An asparagine on an exposed loop is the most distinctive feature of this site: three neighbouring residues in the second binding loop (CDR2) of the starting nanobody all form hydrogen bonds with it. The loop belongs to an ImmA/IrrE family metallo-endopeptidase from Bacillales, and the sequence shown may be one domain of the protein. Around the asparagine lie a phenylalanine, a threonine, a proline and two glutamates, and beside the loop runs a helical surface that mixes acidic and aromatic side chains.

Target sequence: MWIENKVEELFKKHKTNDPLEIAGNLNIQINQFDLGNTYGFFQHCYRKKIINVNINLDESWKKFVIAHELGHAILHPNTNTPFLKRNTLQSIEKIEREANYFACYLLLFNTEPESFVEKKYYLAFHGIPSEMEIFIGGNEYI
Starting nanobody (VHH): EVQLVESGGGVVQPGGSLRLSCVASRITGSIPTMAWYRQTPGNQRDWLATISYSGTTNYADSVKGRFTVSRDNAKNTVYLQMNSLRPEDTALYYCRDPFHDYWGQGTLVTVSS

Modelled complex:
Amino acid sequence: MWIENKVEELFKKHKTNDPLEIAGNLNIQINQFDLGNTYGFFQHCYRKKIINVNINLDESWKKFVIAHELGHAILHPNTNTPFLKRNTLQSIEKIEREANYFACYLLLFNTEPESFVEKKYYLAFHGIPSEMEIFIGGNEYI
Amino acid sequence: EVQLVESGGGVVQPGGSLRLSCVASRITGSIPTMAWYRQTPGNQRDWLATISYSGTTNYADSVKGRFTVSRDNAKNTVYLQMNSLRPEDTALYYCRDPFHDYWGQGTLVTVSS
């Protein structure tokens, strides 16, 4: 799957699955503002790429939102993309599904070994919102 | 869909060794994390070992020191080397891709004299 290949390439190049570190290495600016009910969004203006994340989110959600918007920066670099909100977390739009899949695959890439059988504990341990469970299970949602 | 196929099971005497393989197909990248489990009749699947993409491993206490997991990313293959086998190691052995939540069909290991 092409998204999985992109994540593997990023890990090999940057030696990390941390979306904040990857964004920094790629010179992608991360801004934190009060965005009301919006979780975050990606902008590509002129030659500048910006990830905007809502300052009011907890650290786990900030990390997921940064990973999602990094997905747009990597997969959809020439497009201004939708705002990420609570009611769009499970959007059926292709570019949003791809960004969610990218975020989940990145955050779980090369994770420390765990013994959990149940998916919900695995996701929670790695800071992945429970709403993303539908994207774990291969490419059936992409 | 990712497809996982285990192999290498068989009949072996106590104290013997077997090497199991788990081959992932229908995937273009490397498997990020893989795990081995086993199941005896009437019981839940027991976790045995996990290996990360970069080769970091963790083992259940029941097999630590006797079993070794390794991987070959170029072949999309994960191995379980089982040494000093005991009759209680008799089970159906599965590999699992936790991200895609896929299981293989299993390979049977029987340890008996």
């Amino acid at each position: 799957m092409w998204i999985e290949n992109k994540v593997e390439e990023l890990f090999k190049k940057h030696k990390t699955n941390d979306p904040l570190e990857i964004a920094g290495n790629l010179n992608i600016q991360i801004n934190q503002f009060d965005l009301g009910n919006t979780y975050g969004f990606f902008q590509h203006c002129y030659r500048k790429k910006i990830i905007n994340v809502n300052i009011n989110l907890d650290e786990s959600w900030k990390k997921f939102v940064i990973a999602h918007e990094l997905g747009h920066a990597i997969l959809h670099p020439n497009t201004n993309t939708p705002f990420l909100k609570r009611n769009t977390l499970q959007s059926i739009e292709k570019i949003e599904r791809e960004a969610n899949y990218f975020a989940c695959y990145l955050l779980l890439f090369n994770t420390e070994p765990e013994s959990f059988v149940e998916k919900k504990y695995y996701l929670a341990f790695h800071g992945i919102p429970s709403e993303m469970e539908i994207f774990i299970g291969g490419n059936e949602y992409i | 869909e990712v497809q996982l196929v285990e192999s290498g099971g068989g009949v072996v005497q106590p104290g013997g060794s077997l090497r199991l393989s788990c081959v992932a197909s229908r995937i273009t990248g490397s498997i990020p994390t893989m795990a081995w489990y086993r199941q005896t009749p009437g019981n839940q699947r027991d976790w045995l070992a996990t290996i990360s993409y970069s080769g970091t491993t963790n083992y259940a206490d029941s097999v630590k020191g006797r079993f070794t997991v390794s991987r070959d990313n170029a072949k999309n293959t994960v191995y379980l080397q089982m040494n000093s086998l005991r009759p209680e190691d008799t089970a159906l052995y599965y590999c699992r891709d936790p991200f895609h939540d896929y299981w293989g069909q299993g390979t049977l290991v029987t340890v008996s004299s």

The structures and the verdicts on binding alike are computed, the latter from a structure prediction model's scoring of the interface; nothing here is measured. Numbering runs sequentially along each chain and follows no antibody scheme. Substitutions are always in the binder, and the residues they contact are always the target's. Each design is compared with the incumbent, the best design so far, which at first is the starting nanobody.

## Ser30Lys, Pro32Leu and Thr33Lys

Three substitutions fall in CDR1. Ser30 hydrogen-bonds to Glu8 through both its backbone and its side chain, Pro32 packs against Tyr105 and Phe109, and Thr33 only grazes Thr111. The design scores far below the incumbent, which stays. The model settles on no reliable placement, so no new contacts can be read. Lysine could in principle attract Glu8, so its length may be the problem, but the three changes cannot be separated.

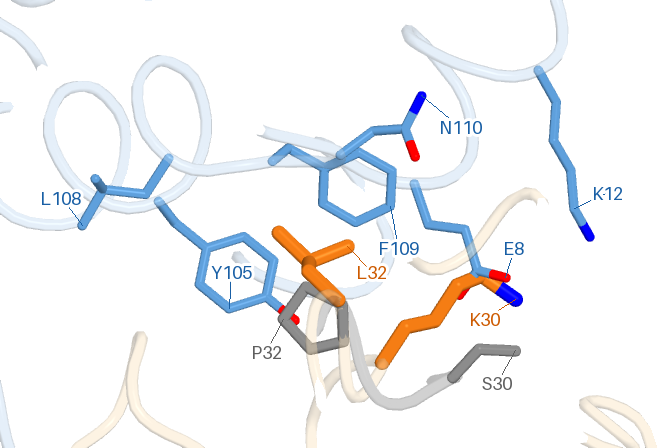
Ser30Lys and Pro32Leu, laid onto the earlier design's pose, with the old side chains gray, the new ones orange and the target's residues, including Glu8, Tyr105 and Phe109, blue. Only one of the repeated predictions is pictured each time, with dashes for its possible hydrogen bonds; some don't hold up in repeat predictions, and the text doesn't count them.

## Asn58Leu

Asn58, late in CDR2, packs on Pro113. Leucine is similar in size but greasy rather than polar. Alone, this substitution is expected to hurt binding badly, and the incumbent is kept. The predicted pose is too uncertain to show what leucine touches. Since leucine might be thought to suit a proline, the old contact does not explain the size of the loss.

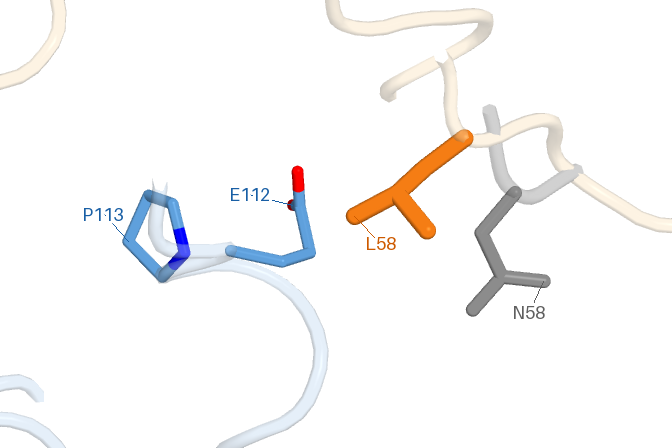
Asn58Leu beside the target's Glu112 and Pro113.

## Ser54Gly and Phe99Val

Ser54 in CDR2 hydrogen-bonds to Asn110 with both backbone and side chain. Phe99 in CDR3 packs among Tyr101, Cys104, Tyr105, Leu108 and Ile136. With glycine and valine in their places, the design underperforms the incumbent in silico, by a plain margin, and is set aside. Its contacts are unresolved. Probably both changes cost something, as glycine has no side chain to hydrogen-bond and valine fills less space than phenylalanine.

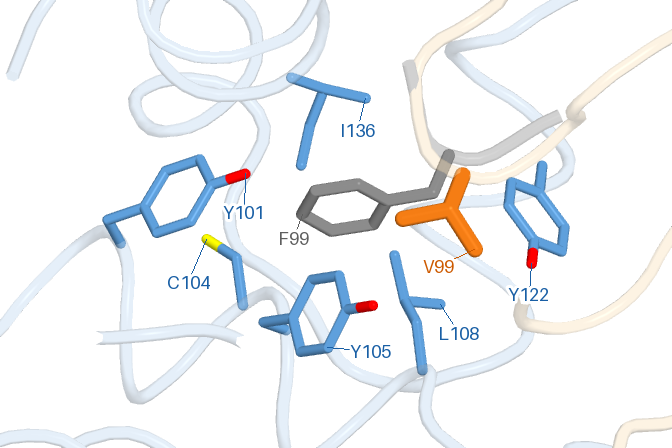
Phe99Val, laid onto the earlier design's pose, near the target's Tyr101, Cys104, Tyr105, Leu108 and Ile136.

## Thr33Tyr, Thr57Asp and Asp101Gly

Thr33 and Thr57 make only marginal contact, with Thr111 and Pro113 respectively. Asp101 in CDR3 does more, packing on Lys119 and forming a salt bridge with it. This design falls far below the incumbent, which remains in place. No dependable pose emerges. Glycine cannot form the salt bridge, a likely part of the loss, though the other two substitutions may contribute.

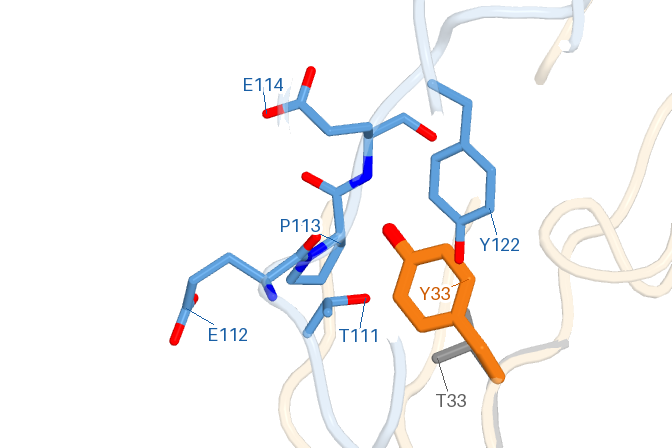
Thr33Tyr, laid onto the earlier design's pose, near the target's Thr111, Glu112, Pro113 and Tyr122.

## Tyr53Thr and Pro98Phe

Tyr53 is the busiest residue of CDR2: it hydrogen-bonds to Glu8, packs on Glu8, Phe11, Phe109 and Asn110, and adds a backbone hydrogen bond to Asn110. Pro98 in CDR3 packs on Tyr122. Together, threonine and phenylalanine are expected to hurt binding severely, so the incumbent stands. The new contacts cannot be assigned. Threonine is too small to replace tyrosine's broad packing, which may be much of the reason, but the pairing leaves Pro98Phe unjudged.

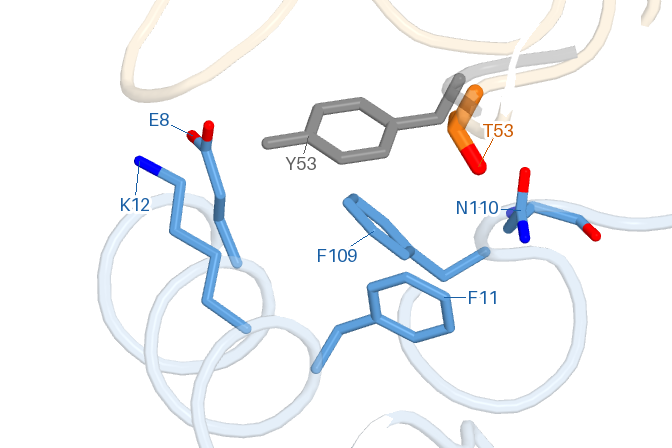
Tyr53Thr, laid onto the earlier design's pose, near the target's Glu8, Phe11, Phe109 and Asn110.

## Ser30Trp

Ser30, with its two hydrogen bonds to Glu8, is now changed alone, to a large aromatic residue. The design scores far below the incumbent and is not carried forward. Again the model offers no trustworthy placement. Tryptophan's bulk probably does not fit where a small hydroxyl side chain sat against an acid.

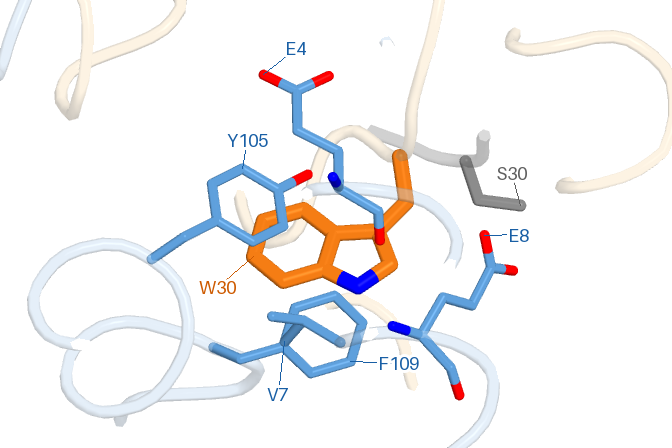
Ser30Trp, laid onto the earlier design's pose, near the target's Glu4, Glu8, Tyr105 and Phe109.

## Pro98Leu

Pro98, packed on Tyr122, is replaced by leucine with nothing else altered. This design outperforms the incumbent in silico by a large margin and becomes the new incumbent. Leu98 packs on Pro113 instead of Tyr122. Leucine is a greasy residue well suited to packing on proline, but exchanging one such contact for another does not explain so large a gain.

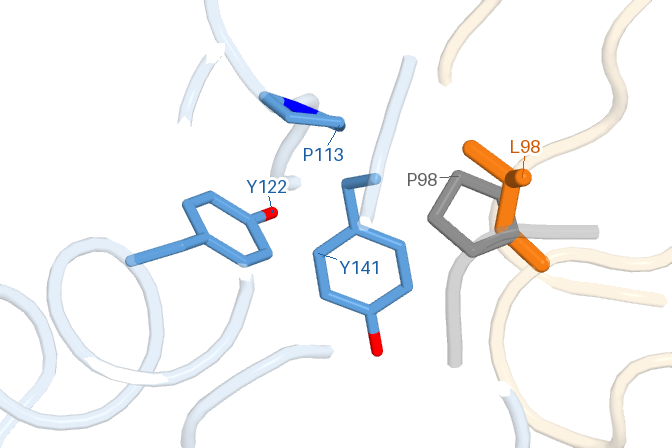
Pro98Leu near the target's Pro113, Tyr122 and Tyr141.

## Thr33Val, Ser52Lys and Phe99Pro

In the new incumbent, Thr33 hydrogen-bonds to the backbone of Thr111, and Ser52 packs on and hydrogen-bonds to Asn110. Phe99 keeps its aromatic and greasy surroundings and shares a backbone-to-backbone hydrogen bond with Gly137. Changing all three sends the predicted score far down, and the incumbent holds. No contacts can be read with confidence. Valine lacks threonine's hydroxyl and proline lacks phenylalanine's ring, so lost contacts are a reasonable inference, without a way to rank them.

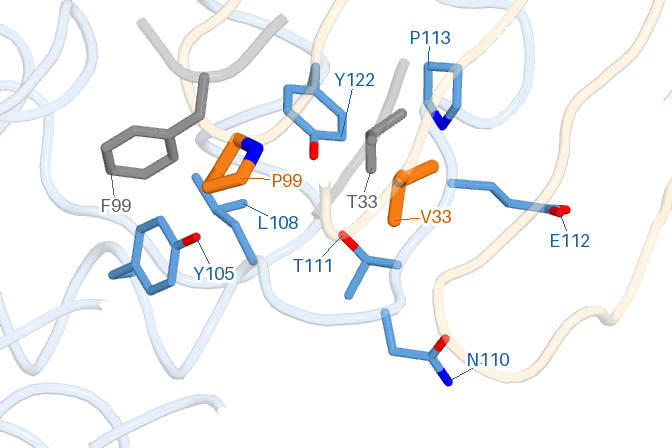
Phe99Pro and Thr33Val near the target's Tyr105, Leu108, Asn110, Thr111 and Pro113.

## Gly29Ser and His100Arg

Gly29 in CDR1 gives a backbone hydrogen bond to Asn5, while His100 in CDR3 hydrogen-bonds to Glu4 and Tyr101. The pair scores plainly above the incumbent and replaces it. Ser29 keeps the backbone bond and packs on Glu4 and Asn5; Arg100 forms a salt bridge with Glu4. Nearby, Ile27 gains packing on Met1 and Thr50 on Glu112, while Thr28 loses its hydrogen bond to the backbone of Met1. Arginine's positive charge opposite an acid probably helps, though Ser29 may share the credit.

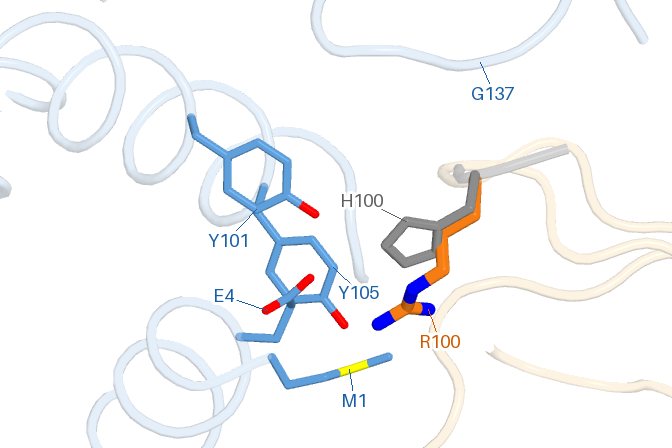
His100Arg near the target's Glu4, Tyr101 and Tyr105.

## Thr33Asn

Thr33, bonded to the backbone of Thr111, becomes asparagine in an otherwise unchanged incumbent. The result is level with the incumbent, which is retained. Asn33 keeps the old hydrogen bond and adds one to the side chain of Thr111. Ser52, Thr56 and Asn58 gain packing on Pro113, while Thr50 loses Glu112. Both residues are polar and modest in size, which may be why the exchange is predicted to be neutral.

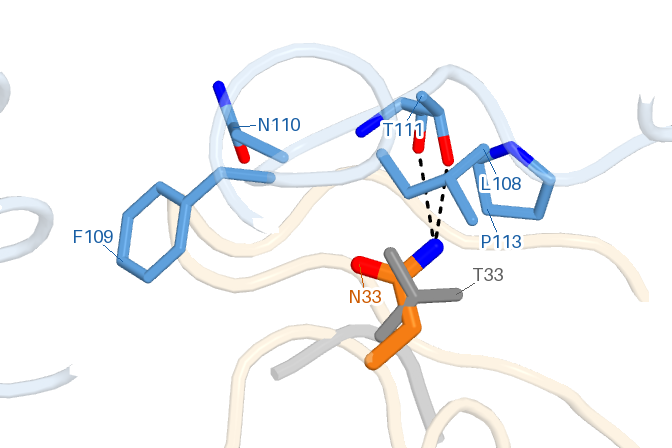
Thr33Asn near the target's Leu108, Asn110, Thr111 and Pro113.

## Ser52Asp and Arg96Lys

Ser52 packs on and hydrogen-bonds to Asn110; Arg96 in CDR3 hydrogen-bonds to the backbone of Glu140 and Tyr141. With both substituted, the design is expected to bind much more weakly, and the incumbent stays. Asp52 still packs on Asn110 but loses the hydrogen bond, Lys96 finds no lasting partner, and Asp101 loses its contacts with Gly138. The missing hydrogen bonds probably matter, but the blame cannot be divided.

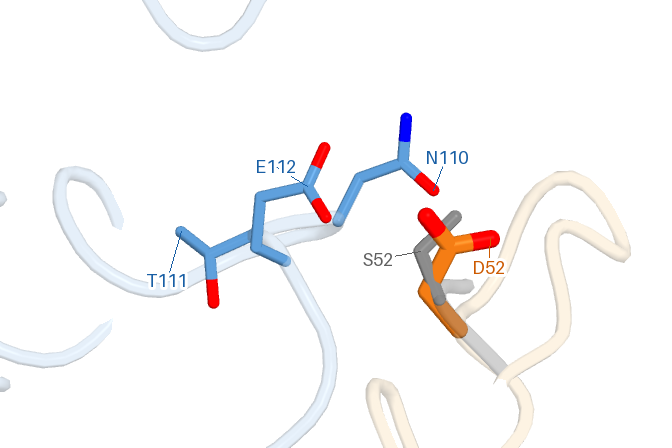
Ser52Asp near the target's Asn110, Thr111 and Glu112.

## Ser29Gly, Tyr53Leu and Asp101Gln

Ser29 packs on Glu4 and Asn5 and gives Asn5 a backbone hydrogen bond. Tyr53 still spans Glu8, Phe11, Phe109 and Asn110, and Asp101 now packs on Gly137 and Gly138 and hydrogen-bonds to the backbone of Gly138. This design lands far below the incumbent and is dropped. The binder adopts a different pose: Gly29 has no stable contact, Leu53 retains only a backbone hydrogen bond to Glu8, and Gln101 packs on Lys119 and Tyr122. Leucine lacks tyrosine's hydroxyl and aromatic ring, a plausible contributor among three.

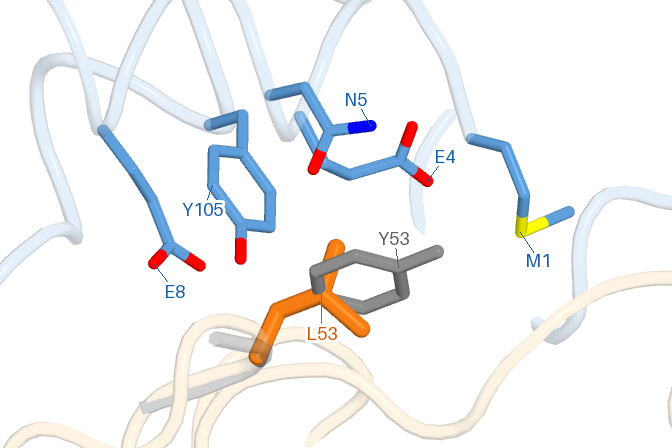
Tyr53Leu near the target's Glu4, Asn5, Glu8 and Tyr105, with the old binder laid onto the new pose.

## Thr33Ser, Leu98Val and Asp101Tyr

Here Thr33 holds the backbone of Thr111, Leu98 packs on Pro113, and Asp101 contacts Gly137 and Gly138. Their joint replacement scores plainly below the incumbent, which is kept. The pose shifts. Ser33 bonds to the backbone of Phe109 and Thr111 and packs on Asn110, with a further backbone-to-backbone bond to Phe109. Val98 packs on Leu108, Pro113 and Tyr122 and gives Tyr122 a backbone hydrogen bond. Tyr101 bonds to the backbone of Phe116 and packs on Lys119 and Tyr122. Meanwhile Ile27 loses Met1 and Phe99 loses Leu108. The contacts do not explain the drop, since many are gained.

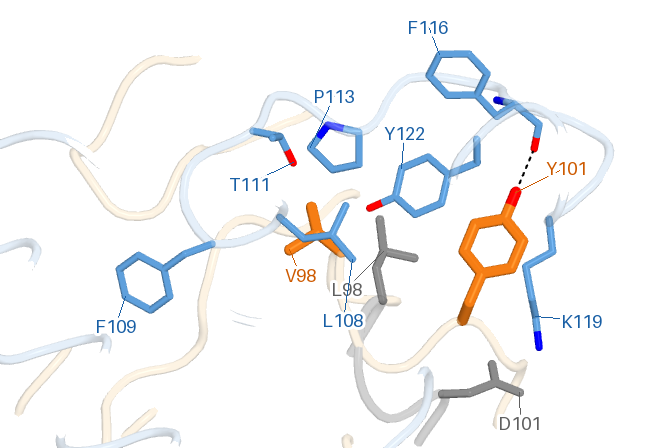
Asp101Tyr and Leu98Val near the target's Leu108, Pro113, Phe116, Lys119 and Tyr122.

## Thr56Glu, Phe99Ile and Asp101Asn

Thr56 in CDR2 packs on Glu112. Phe99 sits in its pocket with the bond to Gly137, and Asp101 holds Gly138. The three substitutions together are expected to hurt greatly, and the incumbent survives. Glu56 still packs on Glu112, but now as one negative charge close to another. Ile99 touches only Tyr105, Leu108 and Phe109, and Asn101 only Gly137, while Arg100 gains Tyr105. Charge repulsion at Glu112 is a likely factor, alongside the thinner packing of Ile99.

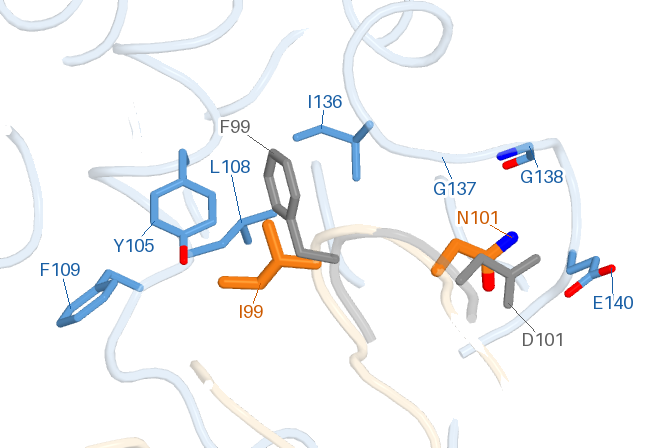
Phe99Ile and Asp101Asn near the target's Tyr105, Leu108, Ile136, Gly137 and Gly138.

## Thr33Asn, Ser52Asn and Thr56Lys

Thr33 bonds to the backbone of Thr111, Ser52 packs on and bonds to Asn110, and Thr56 packs on Glu112. With all three replaced, the design plainly outperforms the incumbent in silico and takes its place. Asn33 hydrogen-bonds to the backbone of Leu108 and to Thr111's side chain. Asn52 keeps Asn110 and adds the backbone of Thr111. Lys56 forms a salt bridge with Glu112 and packs on Pro113. Tyr53 gains Lys12 and Asn58 gains Pro113, while Thr50 loses Glu112. Opposite charges at Lys56 and Glu112 probably contribute; Thr33Asn alone was neutral, but in company its share is unknown.

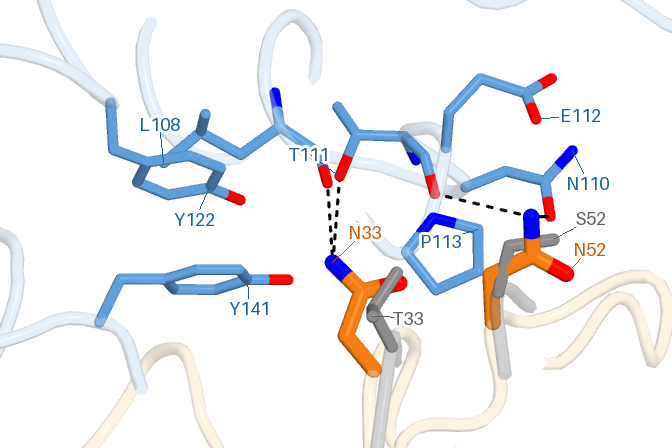
Ser52Asn and Thr33Asn near the target's Leu108, Asn110, Thr111 and Glu112.

## Ser29Phe, Ser30Gly and Asn33Gly

Ser29 packs on Glu4 and Asn5 and gives Asn5 a backbone hydrogen bond, Ser30 bonds twice to Glu8, and Asn33 holds Leu108 and Thr111. The altered design scores plainly below the incumbent, which stays. Phe29 packs on Met1, Glu4 and Asn5 but loses the backbone bond. Gly30 keeps only its backbone bond to Glu8, Gly33 has no firm contact, and Tyr53 loses Lys12. The two glycines cannot make side-chain hydrogen bonds, which probably outweighs the added packing.

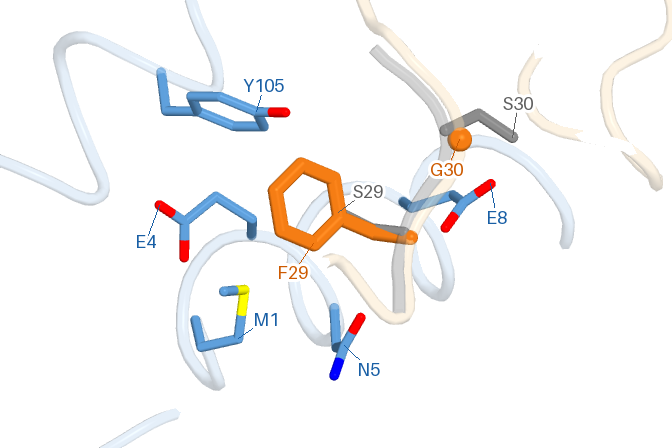
Ser29Phe and Ser30Gly near the target's Met1, Glu4, Asn5 and Glu8.

## Ser30Gly, Asn33Thr and Ser54Ile

Ser30 and Asn33 hold Glu8, Leu108 and Thr111 as before, and Ser54 bonds to Asn110 through backbone and side chain. This combination also underperforms the incumbent plainly in silico and is not adopted. Gly30 keeps its backbone bond alone, and Thr33 merely skims Asn110 and Thr111. Ile54 packs on Phe11 and Asn110 and retains the backbone bond. Elsewhere, Pro32 loses Tyr105 and Asn52 its hydrogen bond to Asn110. Lost polar contacts are the likeliest cause, shared among the substitutions.

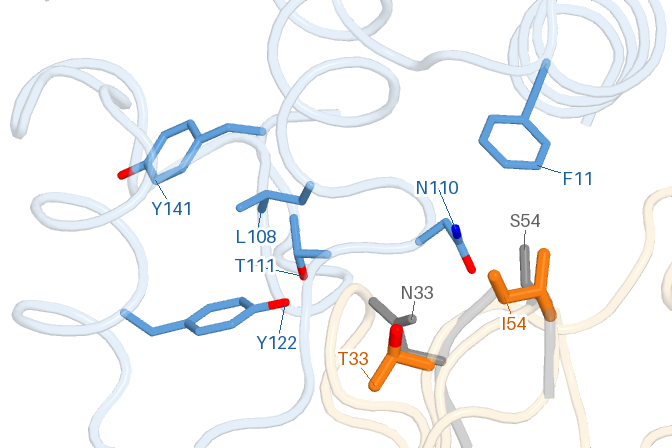
Ser54Ile and Asn33Thr near the target's Phe11, Leu108, Asn110 and Thr111.

## The final design

The best design overall is the one that introduced Thr33Asn, Ser52Asn and Thr56Lys on top of Gly29Ser, Pro98Leu and His100Arg. It scores far above the starting nanobody, with a confidently predicted interface. In it, Leu98 packs on Tyr141 and Trp47 on Ile142.

Final sequence: EVQLVESGGGVVQPGGSLRLSCVASRITSSIPNMAWYRQTPGNQRDWLATINYSGKTNYADSVKGRFTVSRDNAKNTVYLQMNSLRPEDTALYYCRDLFRDYWGQGTLVTVSS

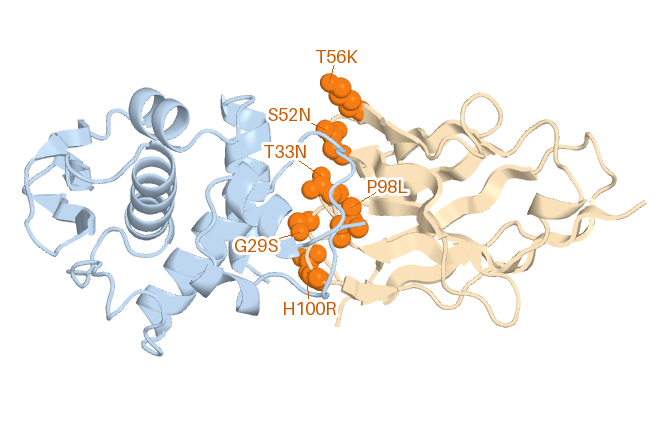
The whole final complex, with the target pale blue, the binder pale orange and the side chains that differ from the start shown as orange spheres.

## What this target wants from a binder

The predictions favor a polar CDR1 and CDR2 over the Glu8 and Asn110 region. At position 30 they favor a small hydroxyl residue: tryptophan alone fares far worse, and lysine and glycine appear only in losing combinations. Tyrosine at 53 spans Glu8, Phe11 and Asn110, and neither threonine nor leucine holds up there, though each came with other changes. Serine at 54 and a neutral polar residue at 52 suit Asn110; aspartate and lysine at 52 occur only in poor designs. At 33, threonine and asparagine are interchangeable when tested alone. Asparagine at 58 is worth keeping, since leucine alone is predicted to be very damaging.

Charge should complement the target's acids. Lysine at 56 facing Glu112 and arginine at 100 facing Glu4 both belong to improved designs, whereas glutamate at 56 belongs to a poor one.

In CDR3, phenylalanine at 99 fills the pocket around Tyr105, Leu108 and Ile136; valine, isoleucine and proline all accompany losses. Leucine at 98 has the clearest support, as it was tested alone. Aspartate at 101 is best left, since every design that replaces it scores lower, always alongside other changes. What to avoid, then, is bulk at 30, negative charge near Glu112, and a shrunken side chain at 53 or 99.